# Side-chain replacements in an antibody against ExbD/TolR

The target is an ExbD/TolR family protein from Moraxella atlantae: MQISIDKNGQLFWDDTAITFAELDTRFAEQGRLAEPPTIQLCADQDSRYDTVAQVLATASQNQLTKIAFVNDL

The starting antibody Fv, numbered sequentially along each chain, is: VH: EVQLVESGGGLVQPGGSLRLSCAASGFTFSSYPMHWVRQAPGKGLEWVARIDPDDGSTRYADSVKGRFTISADTSKNTAYLQMNSLRAEDTAVYYCAKQFPFETWYFFDVWGQGTLVTVSS VL: DIQMTQSPSSLSASVGDRVTITCRASQDIYHYYLESLAWYQQKPGKAPKLLIYWAAFLQSGVPSRFSGSGSGTDFTLTISSLQPEDFATYYCQQGKSSPYTFGQGTKVEIK

Structure prediction before any mutation:
């Protein structure tokens, strides 16, 4: 799955806008899988430091520990 | 509960060899790089080596390159440090440490209690 | 290699004091949106303990009196109200590129 953060701090799960509470719930579901997936993070270059860090911290708290950065790459 | 337990330290003469073990539990061993970090008596911390257990790639500090070999056995959830051609300056407490989540930033979120290696005539 | 320099090398302070420790990297350690800077606490005879990662994020279980700040090359660890159990040596560490280097340490002594 891909997590996107736009310049205004809006989170997207793939192409669907989500809240942080929804992110946490979905991360918990993914972390219970036998092989938890790699997070693909596409963050706007102007994303807030705290938002990026909070997304990743929430992922690690839910057993999601692999990330690939997909920022226009 | 994540735990790391080092073993294999002891007294060895210069030029000798010693093999350290780090038994890991409470996490998916193959998902995290493992590290060795040492601390000479009364001194600061020095990173020694890293192994990425999914592809076996390794990195070493220049002070140990060619003399030390880090390895891992995923079937035993254990990392090893083979230390050859030991010198007096290798005297230290050796810690194994687990990589913080995400291999983009190399931090050490869990440490073992350490095992003392003394290299002395 | 990225060199990490801490200041001061040691300090003495009273319980309740605000304590500030600085750390300077020899080059920029910003990496993929976040700072590659961690702080560790080590008490005598014990292994180091991760306090702060990404320059400002507290590891689980770390008291809120600990905080971190800084960016690029200059970083600060602050203890807002020093407690007796905070007697320890503190290390900064860069995690951007190998060798993953530590500062020389700052010993904090309680008066």
């Amino acid at each position: 799955m891909q997590i996107s953060i736009d310049k205004n701090g809006q989170l997207f799960w793939d192409d669907t806008a989500i809240t942080f509470a929804e992110l946490d719930t979905r991360f918990a579901e993914q972390g219970r899988l036998a092989e938890p997936p790699t997070i693909q993070l596409c963050a706007d270059q102007d994303s807030r430091y705290d938002t990026v860090a909070q997304v990743l911290a929430t992922a690690s708290q839910n057993q999601l520990t692999k990330i690939a950065f997909v920022n226009d790459l | 509960e994540v735990q790391l337990v080092e073993s294999g330290g002891g007294l060895v003469q210069p030029g000798g060899s010693l093999r350290l073990s780090c038994a890991a539990s409470g996490f998916t061993f193959s998902s995290y790089p493992m590290h060795w970090v040492r601390q000479a008596p009364g001194k600061g911390l020095e990173w020694v080596a890293r192994i990425d257990p999914d592809d076996g790639s390794t990195r070493y500090a220049d002070s140990v390159k060619g003399r030390f070999t880090i390895s891992a056995d995923t079937s035993k959830n254990t990392a090893y440090l083979q230390m050859n051609s030991l010198r007096a300056e290798d005297t230290a407490v050796y810690y194994c440490a687990k990589q913080f989540p995400f291999e983009t930033w190399y931090f050490f979120d869990v440490w073992g209690q350490g095992t003392l290696v003394t290299v002395s005539s | 290699d990225i060199q990490m320099t801490q200041s001061p090398s040691s300090l003495s302070a009273s319980v309740g004091d605000r304590v500030t420790i600085t750390c300077r990297a020899s080059q920029d350690i910003y990496h993929y949106y976040l700072e590659s800077l961690a702080w560790y606490q080590q008490k005598p005879g014990k292994a180091p303990k991760l306090l702060i990662y990404w320059a400002a994020f507290l590891q689980s279980g770390v008291p809120s009196r600990f905080s971190g700040s800084g960016s690029g090359t200059d970083f600060t660890l602050t203890i807002s109200s020093l407690q007796p159990e905070d007697f320890a040596t503190y290390y900064c560490q860069q995690g951007k590129s190998s060798p993953y280097t530590f500062g020389q340490g700052t010993k904090v002594e309680i008066k």

All structures and binding effects described here are computed predictions, not laboratory measurements.

## Around target Tyr49 and Phe69

Design 1. Light Tyr32 rests on target Phe69, and light Leu34 on target Tyr49, Val52 and Ala53. Might the light Tyr32Arg/Leu34Ala variant be expected to bind more poorly than the starting design?

Prediction: Yes, much poorer binding is expected. No reliable pose emerges. Putting a charge beside a nonpolar ring and shrinking a packed leucine could each cost hydrophobic contact.

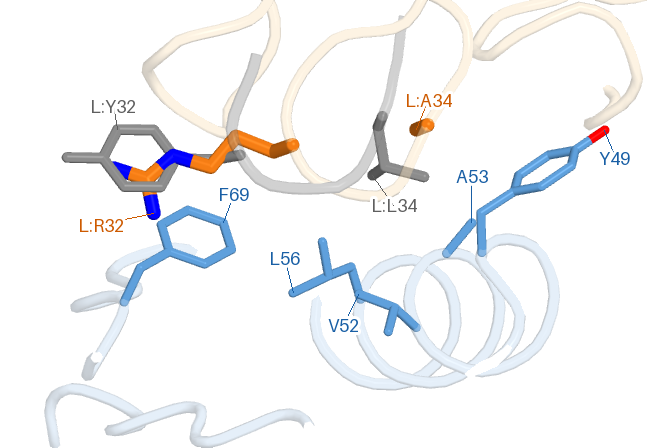
Light Tyr32Arg/Leu34Ala near target Tyr49, Val52, Ala53 and Phe69, with old side chains gray, new ones orange and target residues blue. The close-ups each come from a single predicted structure, whose polar contacts are dashed; only those that persist from model to model count as bonds in the text.

Design 2. Heavy Trp105 touches target Leu56 and Phe69, while light Glu35 lies against target Tyr49 and forms a backbone hydrogen bond to it. What does heavy Trp105Phe/light Glu35Asp do to affinity?

Prediction: It lowers it sharply. The model cannot place the antibody with confidence. Both replacements are chemically conservative but smaller, so either may fall short of its partners.

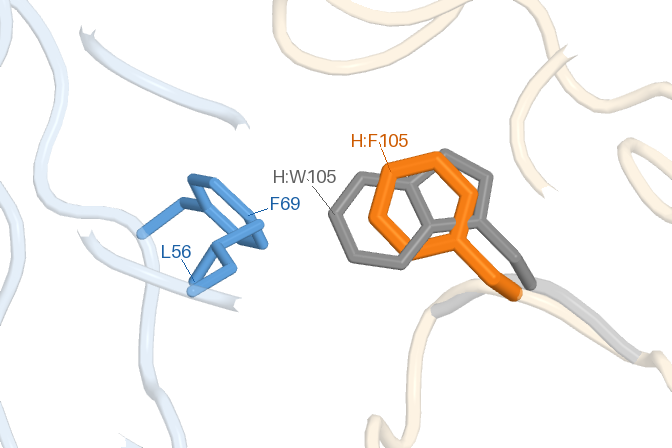
Heavy Trp105Phe with target Leu56 and Phe69.

Design 3. Light Trp54 covers target Ala53 and Leu56 and has a backbone hydrogen bond to target Tyr49. Light Tyr32 meets target Phe69. Does light Tyr32Ile/Trp54Leu leave binding intact?

Prediction: No, it badly impairs it. The pose becomes uncertain. Branched side chains remain hydrophobic, but may be poor substitutes for broad, flat rings here.

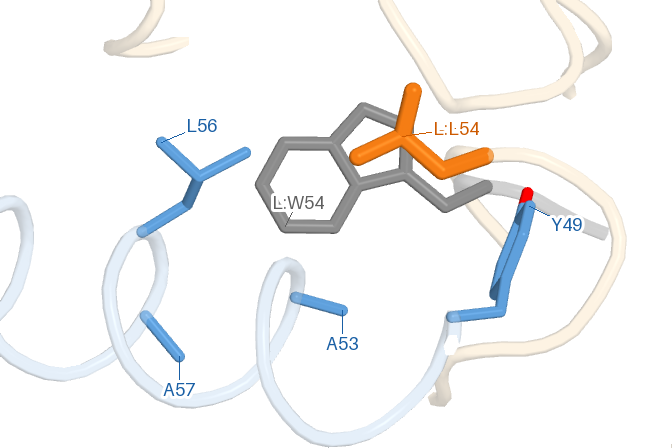
Light Trp54Leu with target Tyr49, Ala53, Leu56 and Ala57.

Design 4. Heavy Thr104 touches target Phe69. Light Tyr33 contacts target Ala43, Val52 and Phe69 and hydrogen-bonds to that alanine's backbone. Assume heavy Thr104Pro/light Tyr33Leu were introduced. Is binding predicted to drop?

Prediction: Yes, steeply, and the starting design remains the running best. No dependable complex is found. Proline restricts the backbone and might distort CDR-H3, while leucine cannot make the tyrosine's hydrogen bond; this pair alone cannot tell us which matters.

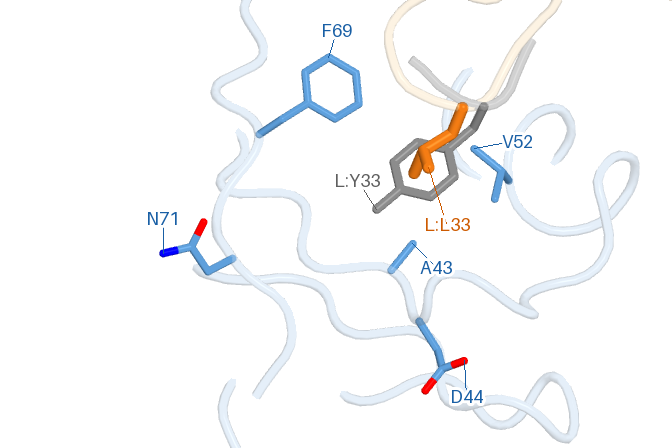
Light Tyr33Leu with target Ala43, Val52 and Phe69.

Design 5. Light Phe57 lies on target Tyr49 and Ala53, and light Tyr33 still meets target Ala43, Val52 and Phe69. Might light Tyr33Met/Phe57Met be expected to bind more poorly?

Prediction: No, it should bind better, and it becomes the running best, with both replacements carried forward. Light Met33 keeps target Ala43 and Val52, and light Met57 keeps only target Ala53. Light Trp54 gains target Ala57, while heavy Pro101 eases away from target Ser60. Flexible methionines may let the loops settle more comfortably, though the contacts do not readily explain the gain. The hydrogen bond to target Ala43 appears dispensable.

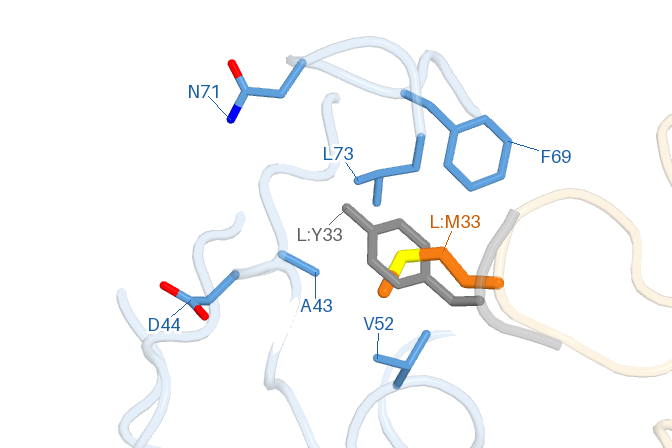
Light Tyr33Met with target Ala43, Val52 and Phe69.

## CDR-H3 near target Ser60, and the light-chain loops

Design 6. In the running best, heavy Pro101 only grazes target Ser60. Light Trp54 spans target Ala53, Leu56 and Ala57. What does heavy Pro101Leu/light Trp54Phe do to affinity?

Prediction: It lowers it greatly. Heavy Leu101 reaches target Ser60, and light Phe54 retains the backbone bond to target Tyr49 but loses target Ala57, which light Tyr53 picks up. Heavy Phe102 exchanges target Leu56 for Lys66. The smaller ring or the loss of proline's stiffness may shift the hydrophobic packing.

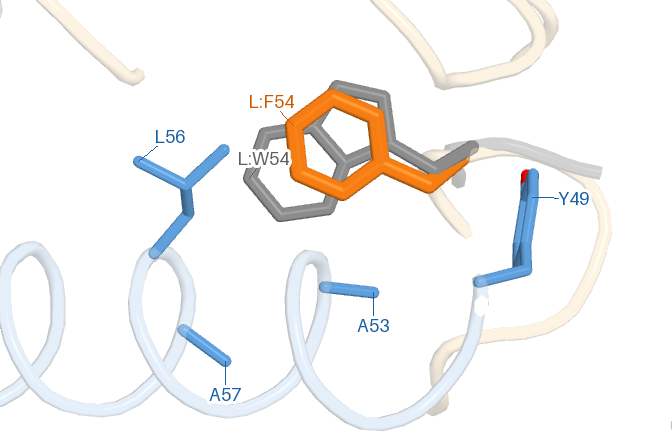
Light Trp54Phe with target Tyr49, Ala53, Leu56 and Ala57.

Design 7. Heavy Phe100 makes scant contact with target Ser60, whereas light Leu34 nestles against target Tyr49, Val52 and Ala53. Does heavy Phe100Leu/light Leu34Phe leave binding intact?

Prediction: No, it severely impairs it. There is no trustworthy pose. A rigid ring may not fit the leucine's space, or heavy Phe100 may be needed to support its own loop.

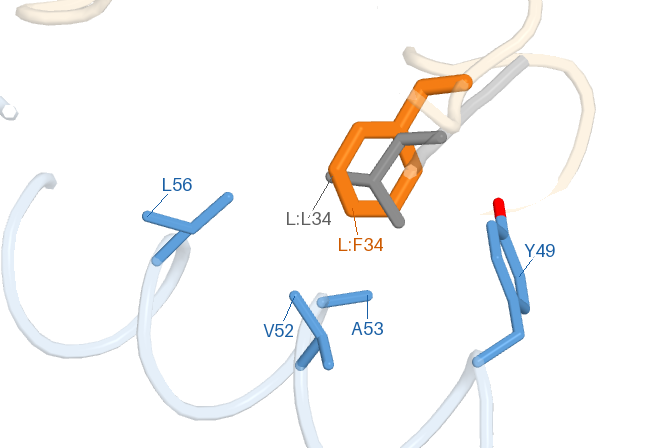
Light Leu34Phe with target Tyr49, Val52 and Ala53.

Design 8. Heavy Phe102 contacts target Leu56, Ser60, Thr65 and Ile67, and heavy Trp105 bridges target Leu56 and Phe69. Assume heavy Phe102Trp/Trp105Tyr were introduced. Is binding predicted to drop?

Prediction: Yes, by a wide margin. The antibody's placement is left unresolved. Both positions stay aromatic, which suggests that ring size and shape matter at one or both.

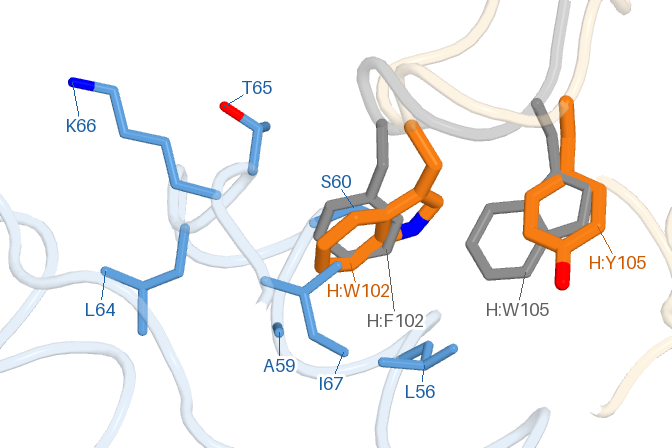
Heavy Phe102Trp/Trp105Tyr with target Leu56, Ser60, Thr65 and Ile67.

Design 9. Heavy Pro101 sits just at the edge of target Ser60, and light Glu35 rests on target Tyr49. Might heavy Pro101Asp/light Glu35Trp be expected to bind more poorly?

Prediction: Yes, far weaker binding is expected. Yet heavy Asp101 hydrogen-bonds to target Ser60 and touches target Thr65, and light Trp35 keeps both the packing and the backbone bond to target Tyr49. These contacts do not explain the loss. A looser loop, a partly buried charge or the tryptophan's bulk could contribute.

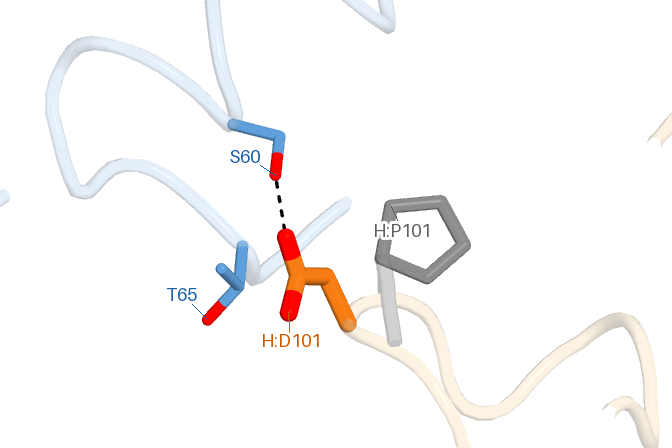
Heavy Pro101Asp with target Ser60 and Thr65.

Design 10. Light Met33 lies against target Ala43 and Val52, and heavy Phe100 brushes target Ser60. What does heavy Phe100Gln/light Met33Arg do to affinity?

Prediction: It lowers it substantially. No convincing pose is obtained. Arginine brings charge to a nonpolar patch, and glutamine removes a ring that may brace CDR-H3.

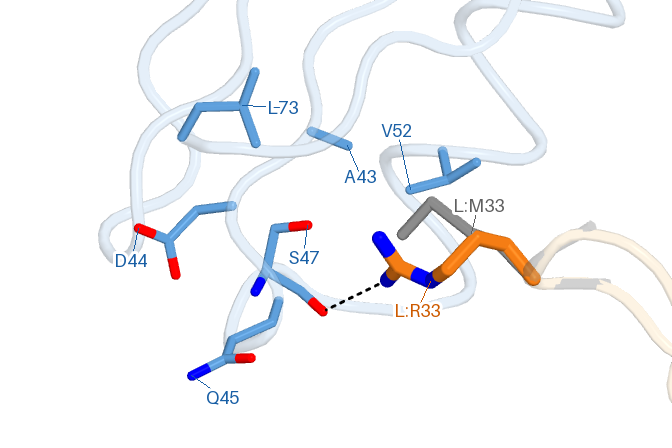
Light Met33Arg with target Ala43, Asp44, Gln45 and Val52.

## Along the target helix

Design 11. Light Leu34 contacts target Tyr49, Val52 and Ala53, while light Ala55 hardly reaches target Tyr49. Does light Leu34Asn/Ala55Leu leave binding intact?

Prediction: No, it weakens it greatly. The model settles on no clear arrangement. Asparagine is near leucine in size but polar, probably a poor match for this surface, and the larger light Leu55 may crowd its neighbors.

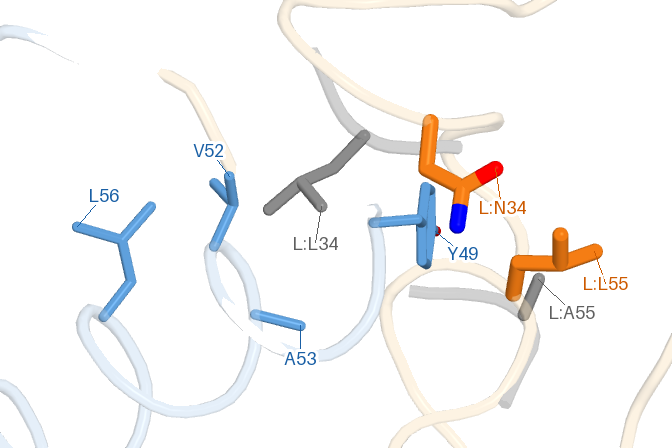
Light Leu34Asn/Ala55Leu laid onto the earlier design's pose, with target Tyr49, Val52 and Ala53.

Design 12. Light Ala56 has no consistent target contact, and light Met57 touches target Ala53. Assume light Ala56Leu/Met57Phe were introduced. Is binding predicted to drop?

Prediction: Yes, markedly. The pose is again unreliable. The starting design docks with light Phe57, so the ring alone seems an incomplete explanation; added bulk at light position 56 may disturb CDR-L2.

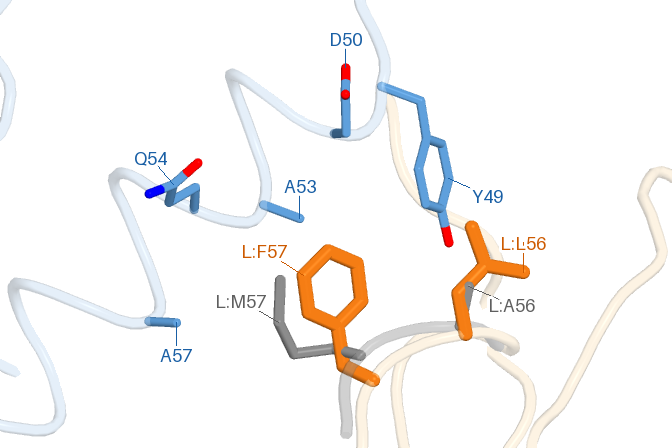
Light Ala56Leu/Met57Phe with target Tyr49, Ala53, Gln54 and Ala57.

Design 13. Heavy Tyr32 leans on target Thr65, and light Leu34 on target Tyr49, Val52 and Ala53. Might heavy Tyr32Arg/light Leu34Arg be expected to bind more poorly?

Prediction: Yes, it should bind far worse. No confident complex forms in the model. Smaller, larger, polar and charged replacements of light Leu34 have now all accompanied large losses. This suggests a snug hydrophobic site, although each came with a second change.

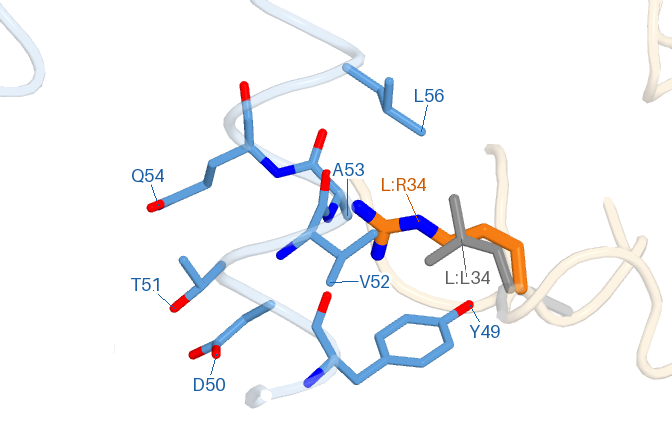
Light Leu34Arg laid onto the earlier design's pose, with target Tyr49, Val52 and Ala53.

## CDR-H3 and CDR-L1 near target Phe69

Design 14. Heavy Trp105 spans target Leu56 and Phe69, and light Glu35 meets target Tyr49. What does heavy Trp105Phe/light Glu35Phe do to affinity?

Prediction: It lowers it a great deal. Heavy Phe105 has no lasting target contact, although heavy Pro101 gains target Thr65. Light Phe35 preserves the packing and backbone bond to target Tyr49. The missing tryptophan is the likelier cause, consistent with designs 2 and 8, but it is never replaced alone.

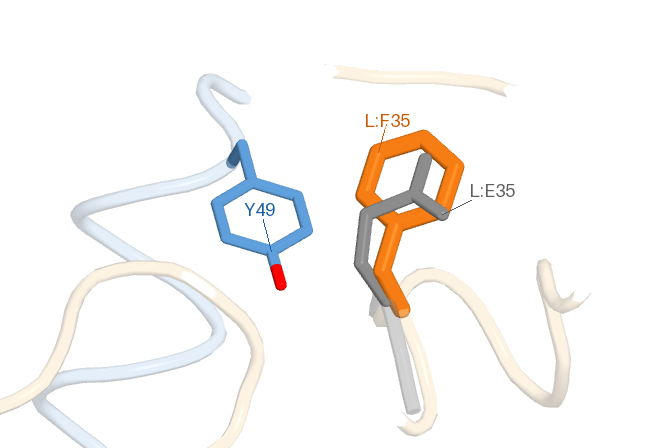
Light Glu35Phe with target Tyr49.

Design 15. In the running best, heavy Thr104 only skims target Phe69, and light Met33 touches target Ala43 and Val52. Does heavy Thr104Phe/light Met33Leu leave binding intact?

Prediction: Yes, and it improves it, giving a new running best. Heavy Phe104 packs against target Phe69. Light Leu33 holds target Ala43 and Val52 and adds Asp44, Gln45, Phe69 and Leu73, while heavy Trp105 gains target Ile67. Fuller hydrophobic enclosure of target Phe69 probably helps, though neither replacement can take sole credit. Light Leu33 also appears in design 4, which makes heavy Pro104 the stronger suspect there.

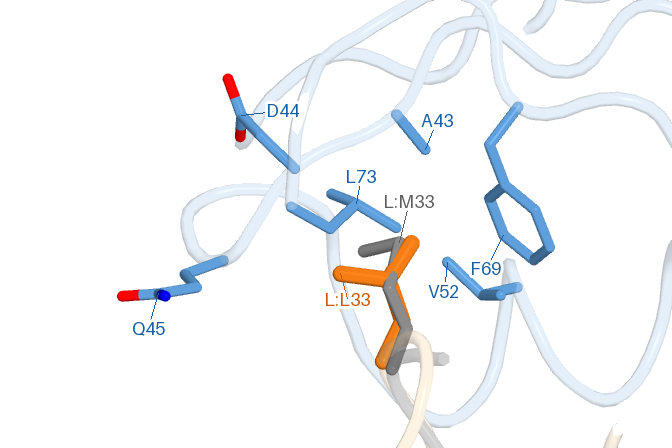
Light Met33Leu with target Ala43, Asp44, Gln45, Val52, Phe69 and Leu73.

## What this target wants

Design 15 is the overall best, with a confidently modelled interface and far better predicted binding than the start. It differs from the starting design by heavy Thr104Phe/light Tyr33Leu/light Phe57Met.

Its sequence is: VH: EVQLVESGGGLVQPGGSLRLSCAASGFTFSSYPMHWVRQAPGKGLEWVARIDPDDGSTRYADSVKGRFTISADTSKNTAYLQMNSLRAEDTAVYYCAKQFPFEFWYFFDVWGQGTLVTVSS VL: DIQMTQSPSSLSASVGDRVTITCRASQDIYHYLLESLAWYQQKPGKAPKLLIYWAAMLQSGVPSRFSGSGSGTDFTLTISSLQPEDFATYYCQQGKSSPYTFGQGTKVEIK

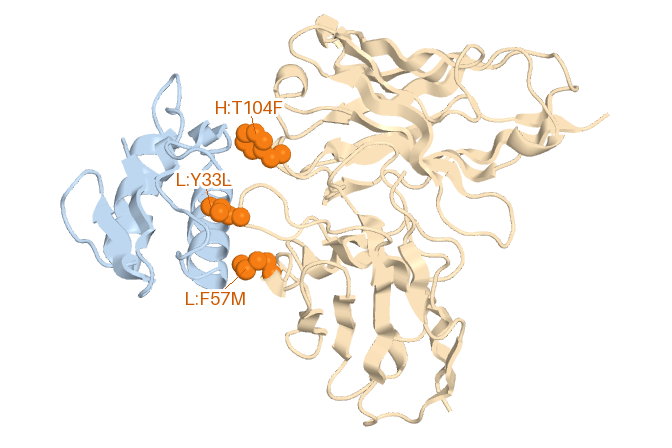
The whole final complex, with the target pale blue, the binder pale orange and side chains that differ from the start as orange spheres.

The predictions favor closely fitted, mostly hydrophobic coverage of the target's helix and the strand bearing Ile67 and Phe69. On the heavy chain, that means Phe102 against target Leu56, Ser60, Thr65 and Ile67, Phe104 against target Phe69, and the large ring of Trp105 across target Leu56, Ile67 and Phe69. Pro101 borders target Ser60 and Thr65.

On the light chain, they favor aromatic Tyr32 at target Phe69, aliphatic Leu33 between target Ala43, Val52 and Phe69, and Leu34 against target Tyr49, Val52 and Ala53. Trp54 covers target Ala53 and Leu56, and flexible Met57 meets target Ala53 and Gln54. Glu35 and Trp54 supply backbone hydrogen bonds to target Tyr49, though retaining these does not by itself preserve predicted binding.

Because every replacement is tested in a pair, the cautions are inferences. The predictions argue against shrinking either interface tryptophan, placing charged or polar groups at light positions 32 to 34, enlarging light Ala55 or Ala56, and risking the shape of CDR-H3 by replacing heavy Phe100 or Pro101 or putting proline at heavy position 104.